Mutations in a minibinder against an IPExxxVDY family protein

The target is an IPExxxVDY family protein from Flavobacteriales.

Target sequence: MGAAKLTLELDYDYDFYLLGIRSDLADYRLVYFLNRDLEVRMKRSERDLLLEGLKGAAPTQYTYFEHEEADMDRDWFLASNRGSQLLPSADEGLFSGQEESYRTEYLLPELKTFDYLLVVHGLLGGHQEERLQTLVRNVPGVLAIKNVDPEQLKHRDHLLFLDQ

Starting binder sequence: MKKKREFFSEEELDRFDEELRALANDLMYLRASDGDDEIVEKLMKRLFKAHDLIIEGVGGPEEIERLMEMLRREIEEYKEERRRRRRR

This is the structural model for those sequences.
């Protein structure tokens, strides 16, 4: 029996906690409250998330905020679930009607009723998860939250933030 | 070293939100009308700077109000210049 076989199975790490947040707050105001109440310091990322659109369409941009808790081995992300294509409408006439200057596309279409996605790596079990839910639910202006198992999402790869 | 509170009152946040939304609406309209105008893009970045100051809880309300006032002035100057160009 010869050498040990090293298998390089790089499973994508979907071991993150995902919370959908329904809120009419502007992103900076929601982040202000989250930073205050969760005691983190999320900041706007230097780059937006970009998703390639359908053939011929411009990429869709999604704003997100991030904070690294290196001493706790935790990473926090808040992303808008609604993106926009910033291309101007081809028809600028007064009568054009249904023009598509700004189309809403969802980062996670499965969660289209939620305006924001809070993603946390490194939570250490159910008590931390319950406390997080309680704190976020009580943020002023948060209307609803939903914990979702990322393994059950078709578009879970959109949240991997690996190319940032 | 964290000595100061970095939070704003709800009244301050409501005031900021009202004006920042108005500024954003004006800039979105100009971006849609004028496309990739370099000045409009710079003004958008200044709007985001005001957001970032609120998020970080630093600078105080006077700095945020000063940024909003400056941004309002620059938007109105851009609109006036735009009207001059179109009047020809």
């Amino acid at each position: 029996m010869g050498a040990a076989k090293l298998t390089l199975e790089l499973d994508y790490d979907y071991d993150f906690y995902l919370l959908g947040i329904r809120s009419d707050l502007a992103d900076y105001r929601l982040v202000y409250f989250l930073n205050r109440d969760l005691e983190v310091r999320m900041k706007r990322s230097e780059r937006d998330l970009l998703l390639e659109g359908l053939k011929g369409a411009a990429p869709t941009q999604y704003t997100y905020f991030e904070h690294e808790e290196a001493d706790m081995d935790r990473d926090w992300f808040l992303a808008s679930n609604r993106g926009s294509q910033l291309l101007p409408s081809a028809d600028e006439g007064l009568f054009s009607g249904q023009e598509e200057s700004y189309r809403t596309e969802y980062l996670l279409p499965e969660l289209k009723t939620f305006d924001y996605l809070l993603v946390v790596h490194g939570l250490l079990g159910g008590h931390q998860e319950e406390r997080l839910q309680t704190l976020v639910r009580n943020v002023p202006g948060v209307l609803a939250i939903k914990n979702v198992d990322p393994e059950q999402l078709k578009h879970r790869d959109h949240l991997l933030f690996l190319d940032q | 070293m964290k000595k100061k509170r970095e939070f704003f009152s709800e009244e301050e946040l409501d005031r900021f939100d009202e004006e920042l939304r108005a500024l954003a609406n004006d800039l979105m309209y100009l971006r849609a009308s004028d496309g990739d105008d370099e000045i409009v893009e710079k003004l958008m970045k200044r709007l985001f700077k005001a957001h970032d100051l609120i998020i970080e809880g630093v600078g105080g309300p006077e700095e945020i109000e000063r940024l909003m006032e400056m941004l309002r002035r620059e938007i109105e100057e851009y609109k006036e210049e735009r009207r001059r160009r179109r009047r020809r």

Every structure and binding outcome described here is a computed prediction, and none has been measured.

Design 1. E10L replaces a glutamate in the binder's first helix that only grazes the target's Arg29. Against the parent, here the starting binder, the mutation is computed to be strongly unfavorable and is dropped. No reliable binding pose emerges, so the leucine's contacts are unknown. Opposite charges attract even without close contact, and the glutamate may do more for binding near Arg29 than its light touch suggests.

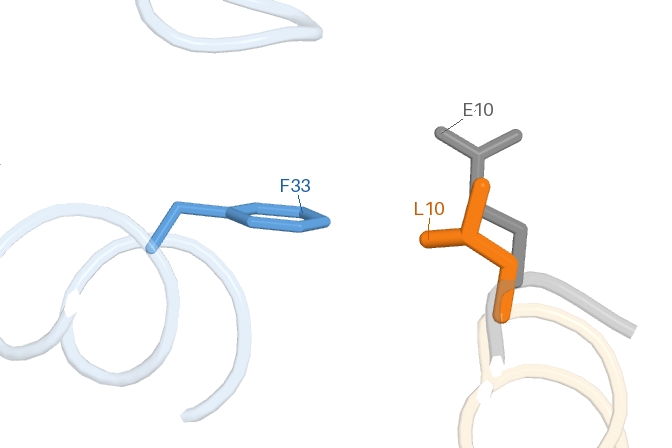
E10L near the target's Phe33, with the old side chain in gray, the new one in orange and target residues in blue. These views use one predicted model apiece and draw its polar contacts as dashes; the discussion ignores those that don't recur across predictions.

Design 2. D17E lengthens an acidic side chain in the binder's first helix, where Asp17 forms a hydrogen bond with the target's Tyr28. The change is computed to be highly unfavorable, and the parent stays. The model cannot place this binder with confidence. Since the charge is preserved, geometry is the likely cause: an extra methylene adds flexibility and may carry the carboxylate past its partner.

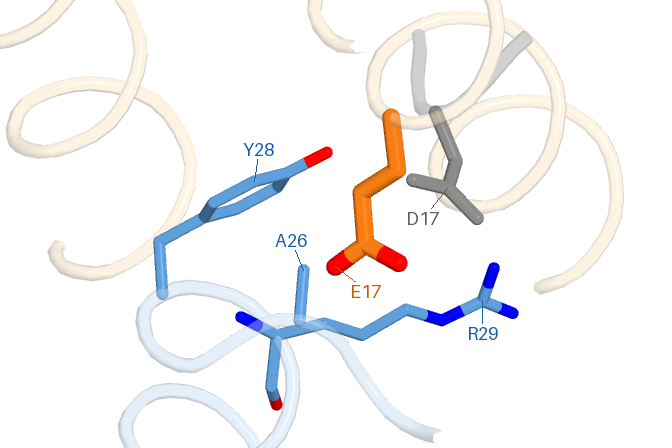
D17E, with the variant laid onto the earlier design's pose, beside the target's Ala26, Tyr28 and Arg29.

Design 3. F7E and A32Y are made together. Phe7, in the binder's N-terminal loop, rests against the target's Tyr32, while the binder's Ala32, in the first helix, has no consistent target contact. The pair is computed to be very unfavorable and is discarded. The binder shifts, and neither new residue holds a contact with the target. Exchanging an aromatic ring for a charge could cost hydrophobic packing, but the added bulk at binder position 32 could also be responsible.

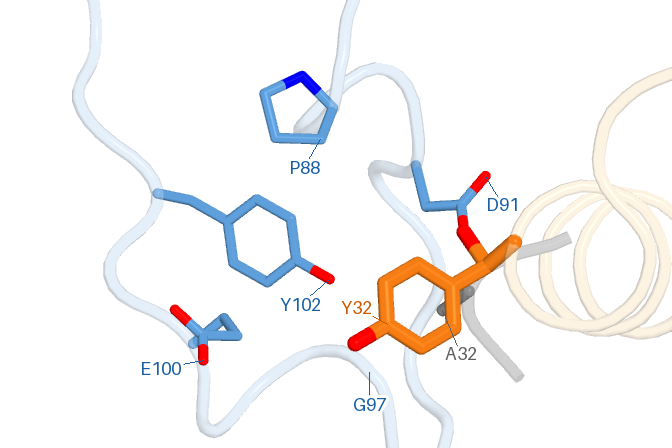
A32Y with the target's Pro88, Asp91, Gly97, Glu100 and Tyr102.

Design 4. I54K puts a lysine in the binder's second helix, in place of an isoleucine that lies against the target's Tyr28 and Tyr32. This is computed to be unfavorable by a wide margin, so Ile54 remains. The binder adopts a different pose, in which Lys54 has no lasting target contact. The tyrosines probably need a nonpolar partner here, since burying a charged amine against them would mean stripping away its water.

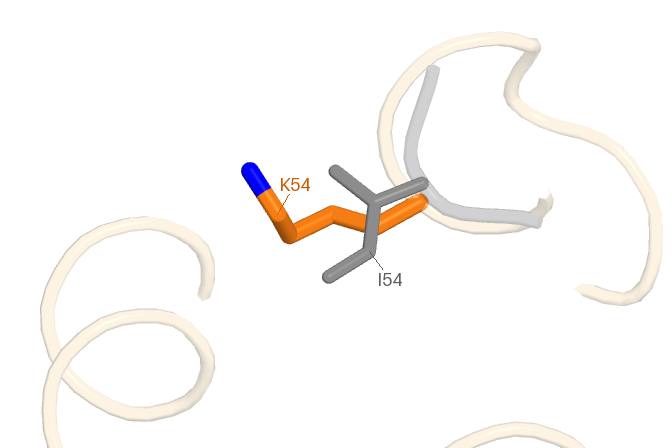
I54K, with the old binder laid onto the new pose and no target residue near enough to draw.

Design 5. K49E reverses a charge in the binder's second helix, at a lysine with no regular target contact. The mutation is computed to be favorable, and this design becomes the parent. Glu49 also stays clear of the target. The only new feature is that the binder's Arg5 comes close to the target's Arg41, a pairing of like charges, so the contacts do not explain the gain. A more negative binder may simply suit a target surface rich in arginine.

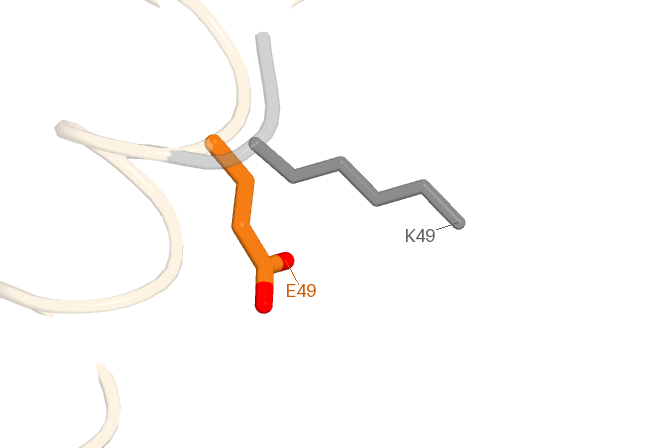
K49E, with no target residue near enough to draw.

Design 6. R31F swaps an arginine in the binder's first helix, in slight contact with the target's Tyr102, for phenylalanine. It is computed to be strongly unfavorable and is not kept. No dependable pose is found, and so faint an original contact does little to explain the loss. A flexible, charged side chain may suit this peripheral position better than a rigid hydrophobic ring.

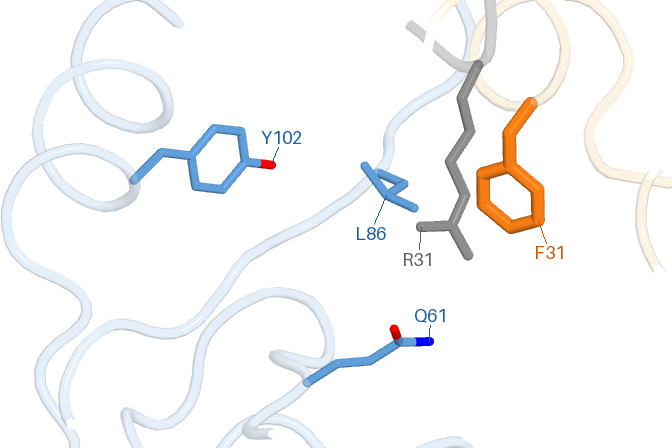
R31F with the target's Gln61, Leu86 and Tyr102.

Design 7. D14M replaces an aspartate in the binder's first helix that makes a salt bridge with the target's Arg29. The result is computed to be heavily unfavorable, leaving the parent in place. The prediction settles on no clear binding pose. Methionine can neither balance the arginine's charge nor accept strong hydrogen bonds from it, so the loss of the salt bridge is the likely cause.

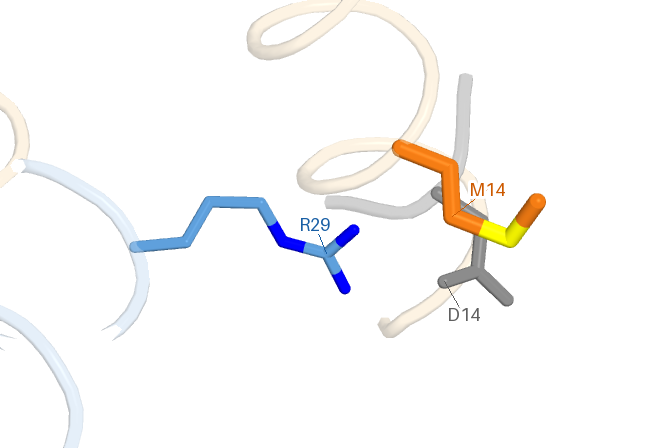
D14M beside the target's Arg29.

Design 8. I55W changes an isoleucine in the binder's second helix that nestles against the target's Tyr28, Val31 and Phe65. Computed to be sharply unfavorable, the mutation is dropped. The binder no longer has a well-defined pose. Tryptophan is hydrophobic, as this patch is, but its large indole ring probably cannot fit without pushing the helix away from the target.

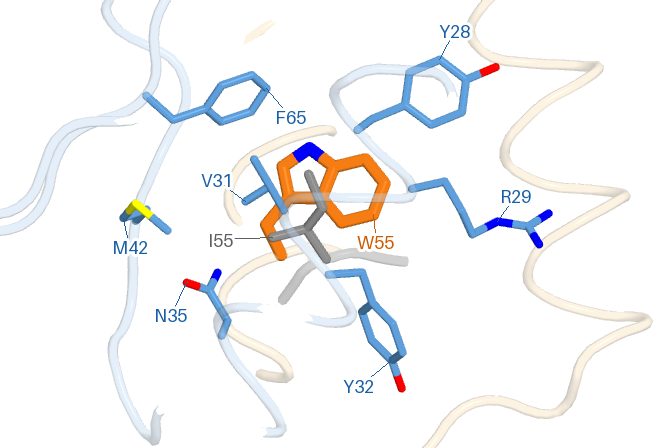
I55W among the target's Tyr28, Arg29, Val31, Tyr32, Asn35, Met42 and Phe65.

Design 9. R86F alters the binder's third helix near the C terminus, where Arg86 keeps no contact with the target. The effect is computed to be roughly neutral, and the parent is retained. Phe86 does not engage the target either. The position appears to lie outside the interface, where an aromatic ring has nothing to add.

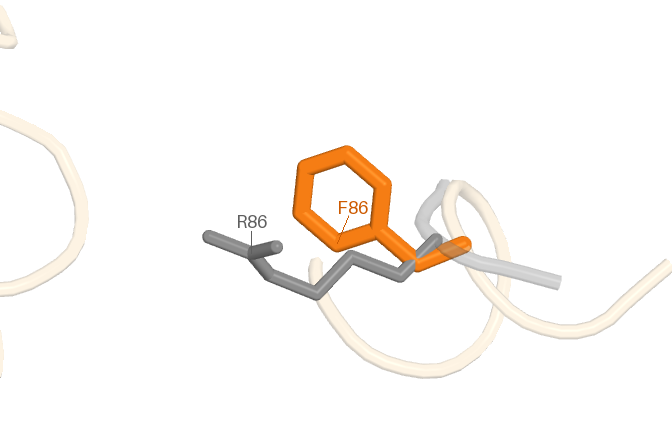
R86F, with the old binder laid onto the new pose and no target residue near enough to draw.

Design 10. F7K and D17Y are combined. In the parent, the binder's Phe7 lies against the target's Tyr32 and makes a backbone hydrogen bond to it, while the binder's Asp17 is hydrogen bonded to the target's Tyr28. Together the mutations are computed to be very unfavorable, and neither is kept. No trustworthy pose results, and the two effects cannot be separated. The outcome is consistent with designs 2 and 3, since it again involves a larger residue at binder position 17 and a charged one at position 7.

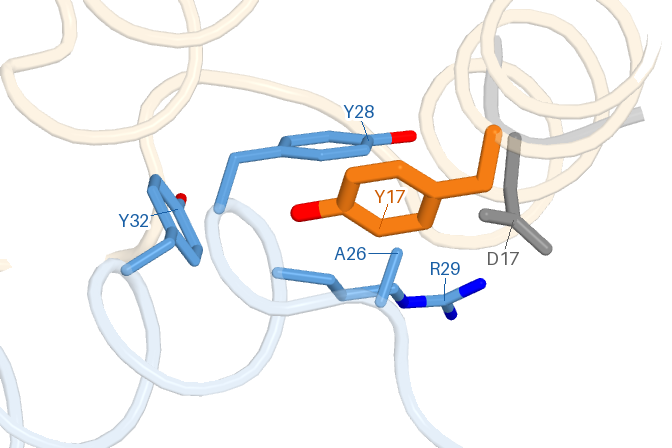
D17Y, with the variant laid onto the earlier design's pose, beside the target's Ala26, Tyr28, Arg29 and Tyr32.

Design 11. I55A trims the binder's isoleucine that sits against the target's Tyr28, Val31 and Phe65. This mutation is computed to be favorable and joins K49E in the new parent. Ala55 still touches Tyr28 and Val31, gives up Phe65, and gains a backbone hydrogen bond to the target's Asn35. Elsewhere, the target's Arg29 gains packing from the binder's Leu13 and a salt bridge from Asp17, while the binder's Phe7 stops packing against the target's Tyr32. Taken with I55W, this suggests that space is tight and that a small side chain lets the binder seat more closely.

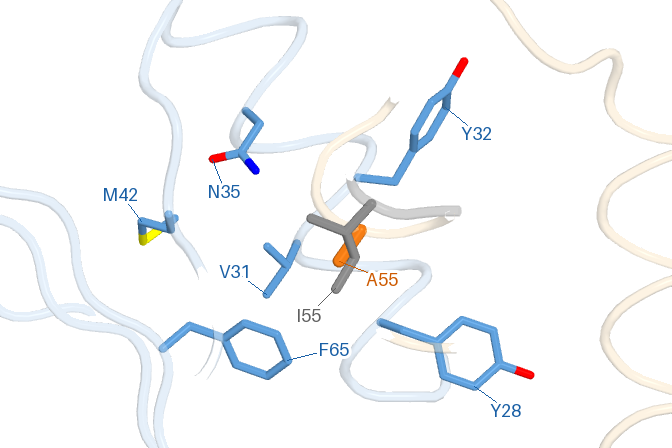
I55A among the target's Tyr28, Val31, Tyr32, Asn35, Met42 and Phe65.

Design 12. E56T shortens a glutamate in the binder's second helix that leans on the target's Lys43. It is computed to be about neutral and is not carried forward. Thr56 only brushes the target's Asn35, Arg41, Met42 and Lys43. The binder's Asp52 trades its salt bridge with the target's Arg44 for a hydrogen bond to that residue's backbone and packing against Lys43 and Arg44. The binder's Ala55 also loses touch with the target's Tyr28. These gains and losses seem to cancel.

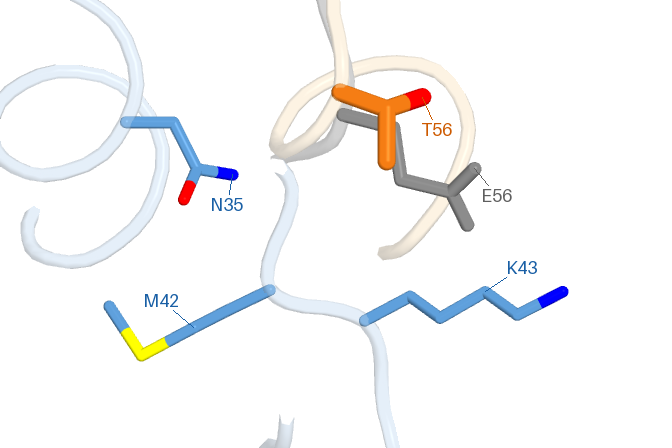
E56T with the target's Asn35, Met42 and Lys43.

Design 13. I54F places an aromatic ring at binder position 54, where the parent's isoleucine now rests only on the target's Tyr28. The change is computed to be essentially neutral, so the parent stands. The pose shifts, and Phe54 reaches the target's Tyr28, Arg29 and Tyr32. The binder's Phe7, Asp17 and Asp52 gain packing against the target's Tyr32, Arg29 and Lys43, respectively. However, the binder's Leu13 leaves Arg29, Ala55 leaves Tyr28, and Asp52 loses its salt bridge with the target's Arg44. Set beside I54K, this suggests that the position needs hydrophobic character, while extra bulk only rearranges the contacts.

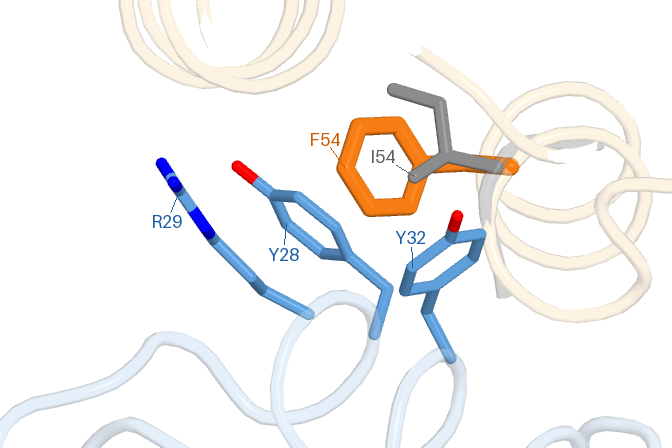
I54F with the target's Tyr28, Arg29 and Tyr32.

Design 14. A32G and D52M come as a pair. The binder's Ala32 has no consistent target contact, and its Asp52, in the second helix, forms a salt bridge with the target's Arg44. The combination is computed to be unfavorable and is set aside. Gly32 makes no regular contact either, and Met52 just grazes Arg44. The missing salt bridge is a plausible cause, but glycine can also destabilize a helix, and neither mutation is tested alone.

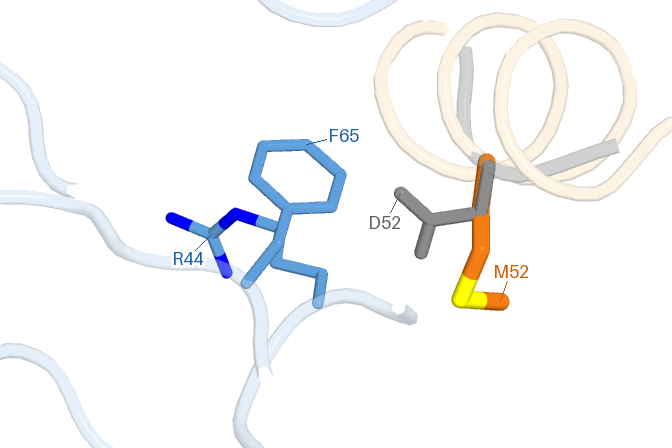
D52M with the target's Arg44 and Phe65.

Design 15. F8Y and H51Q are introduced together. Phe8, in the binder's N-terminal loop, lies against the target's Tyr32 and makes a backbone hydrogen bond to it. His51, in the binder's second helix, rests on the target's Tyr28. The pair is computed to be favorable, and both mutations enter the parent. Tyr8 preserves the phenylalanine's interactions, while Gln51 stays against Tyr28 and adds a hydrogen bond to the target's Arg44. The binder's Glu6 also gains a backbone hydrogen bond to Tyr32, and its Asp52 now packs against Arg44. Glutamine's amide oxygen is a good acceptor for arginine, which may help, though the gain cannot be assigned to either mutation alone.

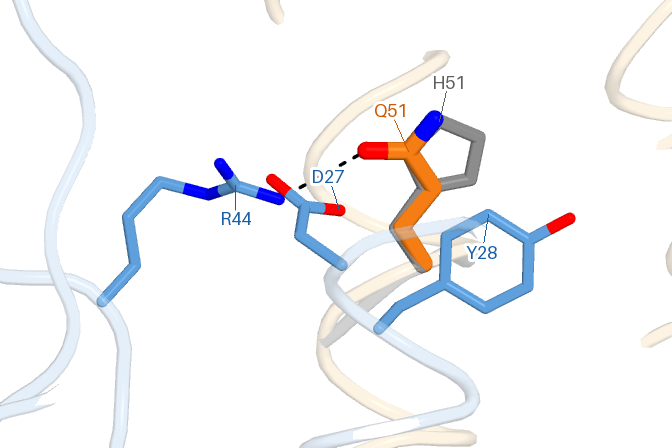
H51Q with the target's Asp27, Tyr28 and Arg44.

Design 16. E10L and E56W replace two binder glutamates. In this parent, Glu10 forms a salt bridge with the target's Arg29, and Glu56 leans on the target's Lys43. This combination is computed to be unfavorable, and the parent is kept. Leu10 makes only glancing contact with the target's Arg29 and Phe33. Trp56 lies along the target's Arg41 and Lys43 and forms a hydrogen bond to the backbone of Met42. Meanwhile, the binder's Glu6 loses its backbone hydrogen bond to the target's Tyr32, and Asp52 no longer packs against the target's Arg44. E10L is the likelier cause, given design 1, but the tryptophan's own effect is unresolved.

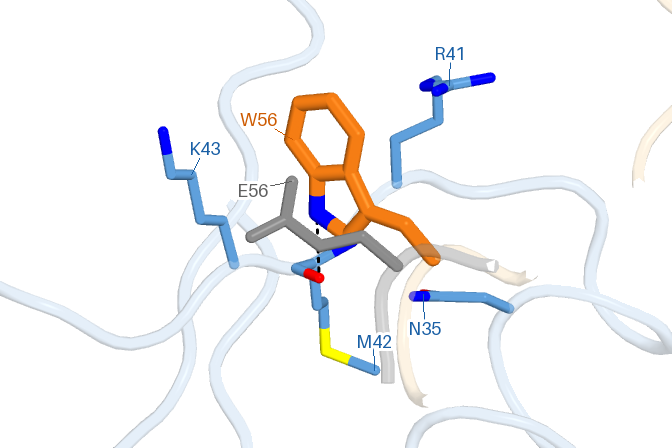
E56W with the target's Asn35, Arg41, Met42 and Lys43.

The best binder overall is design 15, which carries F8Y, K49E, H51Q and I55A. It is computed to be far more favorable than the starting binder, and its interface is predicted with confidence.

Final binder sequence: MKKKREFYSEEELDRFDEELRALANDLMYLRASDGDDEIVEKLMKRLFEAQDLIAEGVGGPEEIERLMEMLRREIEEYKEERRRRRRR

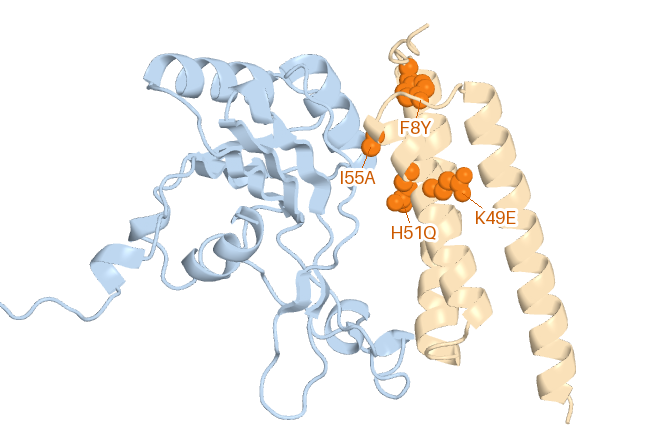
The whole final complex, with the target in pale blue, the binder in pale orange and the side chains that differ from the start as orange spheres.

The predictions favor a binder that covers the target's helical Tyr28 and Tyr32 with nonpolar surface and meets Arg29 and Arg44 with acids. In the final model, the binder's Glu10, Asp14 and Asp17 all form salt bridges with Arg29, and Asp17 also bonds to Tyr28. On the target's loop, Arg44 takes a salt bridge from the binder's Asp52, a hydrogen bond from Gln51 and packing from Phe48. The binder's Leu20 and Ile54 cover Tyr28, while its Tyr8 and Leu13 cover Tyr32, although Leu13, Leu20 and Phe48 are never varied.

Size matters as well as chemistry. The predictions prefer a short acid at binder position 17, a hydrophobic residue at 54, and a small one at 55, where alanine fits against the target's Tyr28 and Val31. They also favor glutamate over lysine at binder position 49, for reasons the contacts leave open. They argue against removing the acids that face Arg29, lengthening Asp17, putting lysine at 54, tryptophan at 55 or phenylalanine at 31. Charging the binder's Phe7 and replacing its Asp52 with a nonpolar residue also look risky, though that evidence comes only from paired mutations.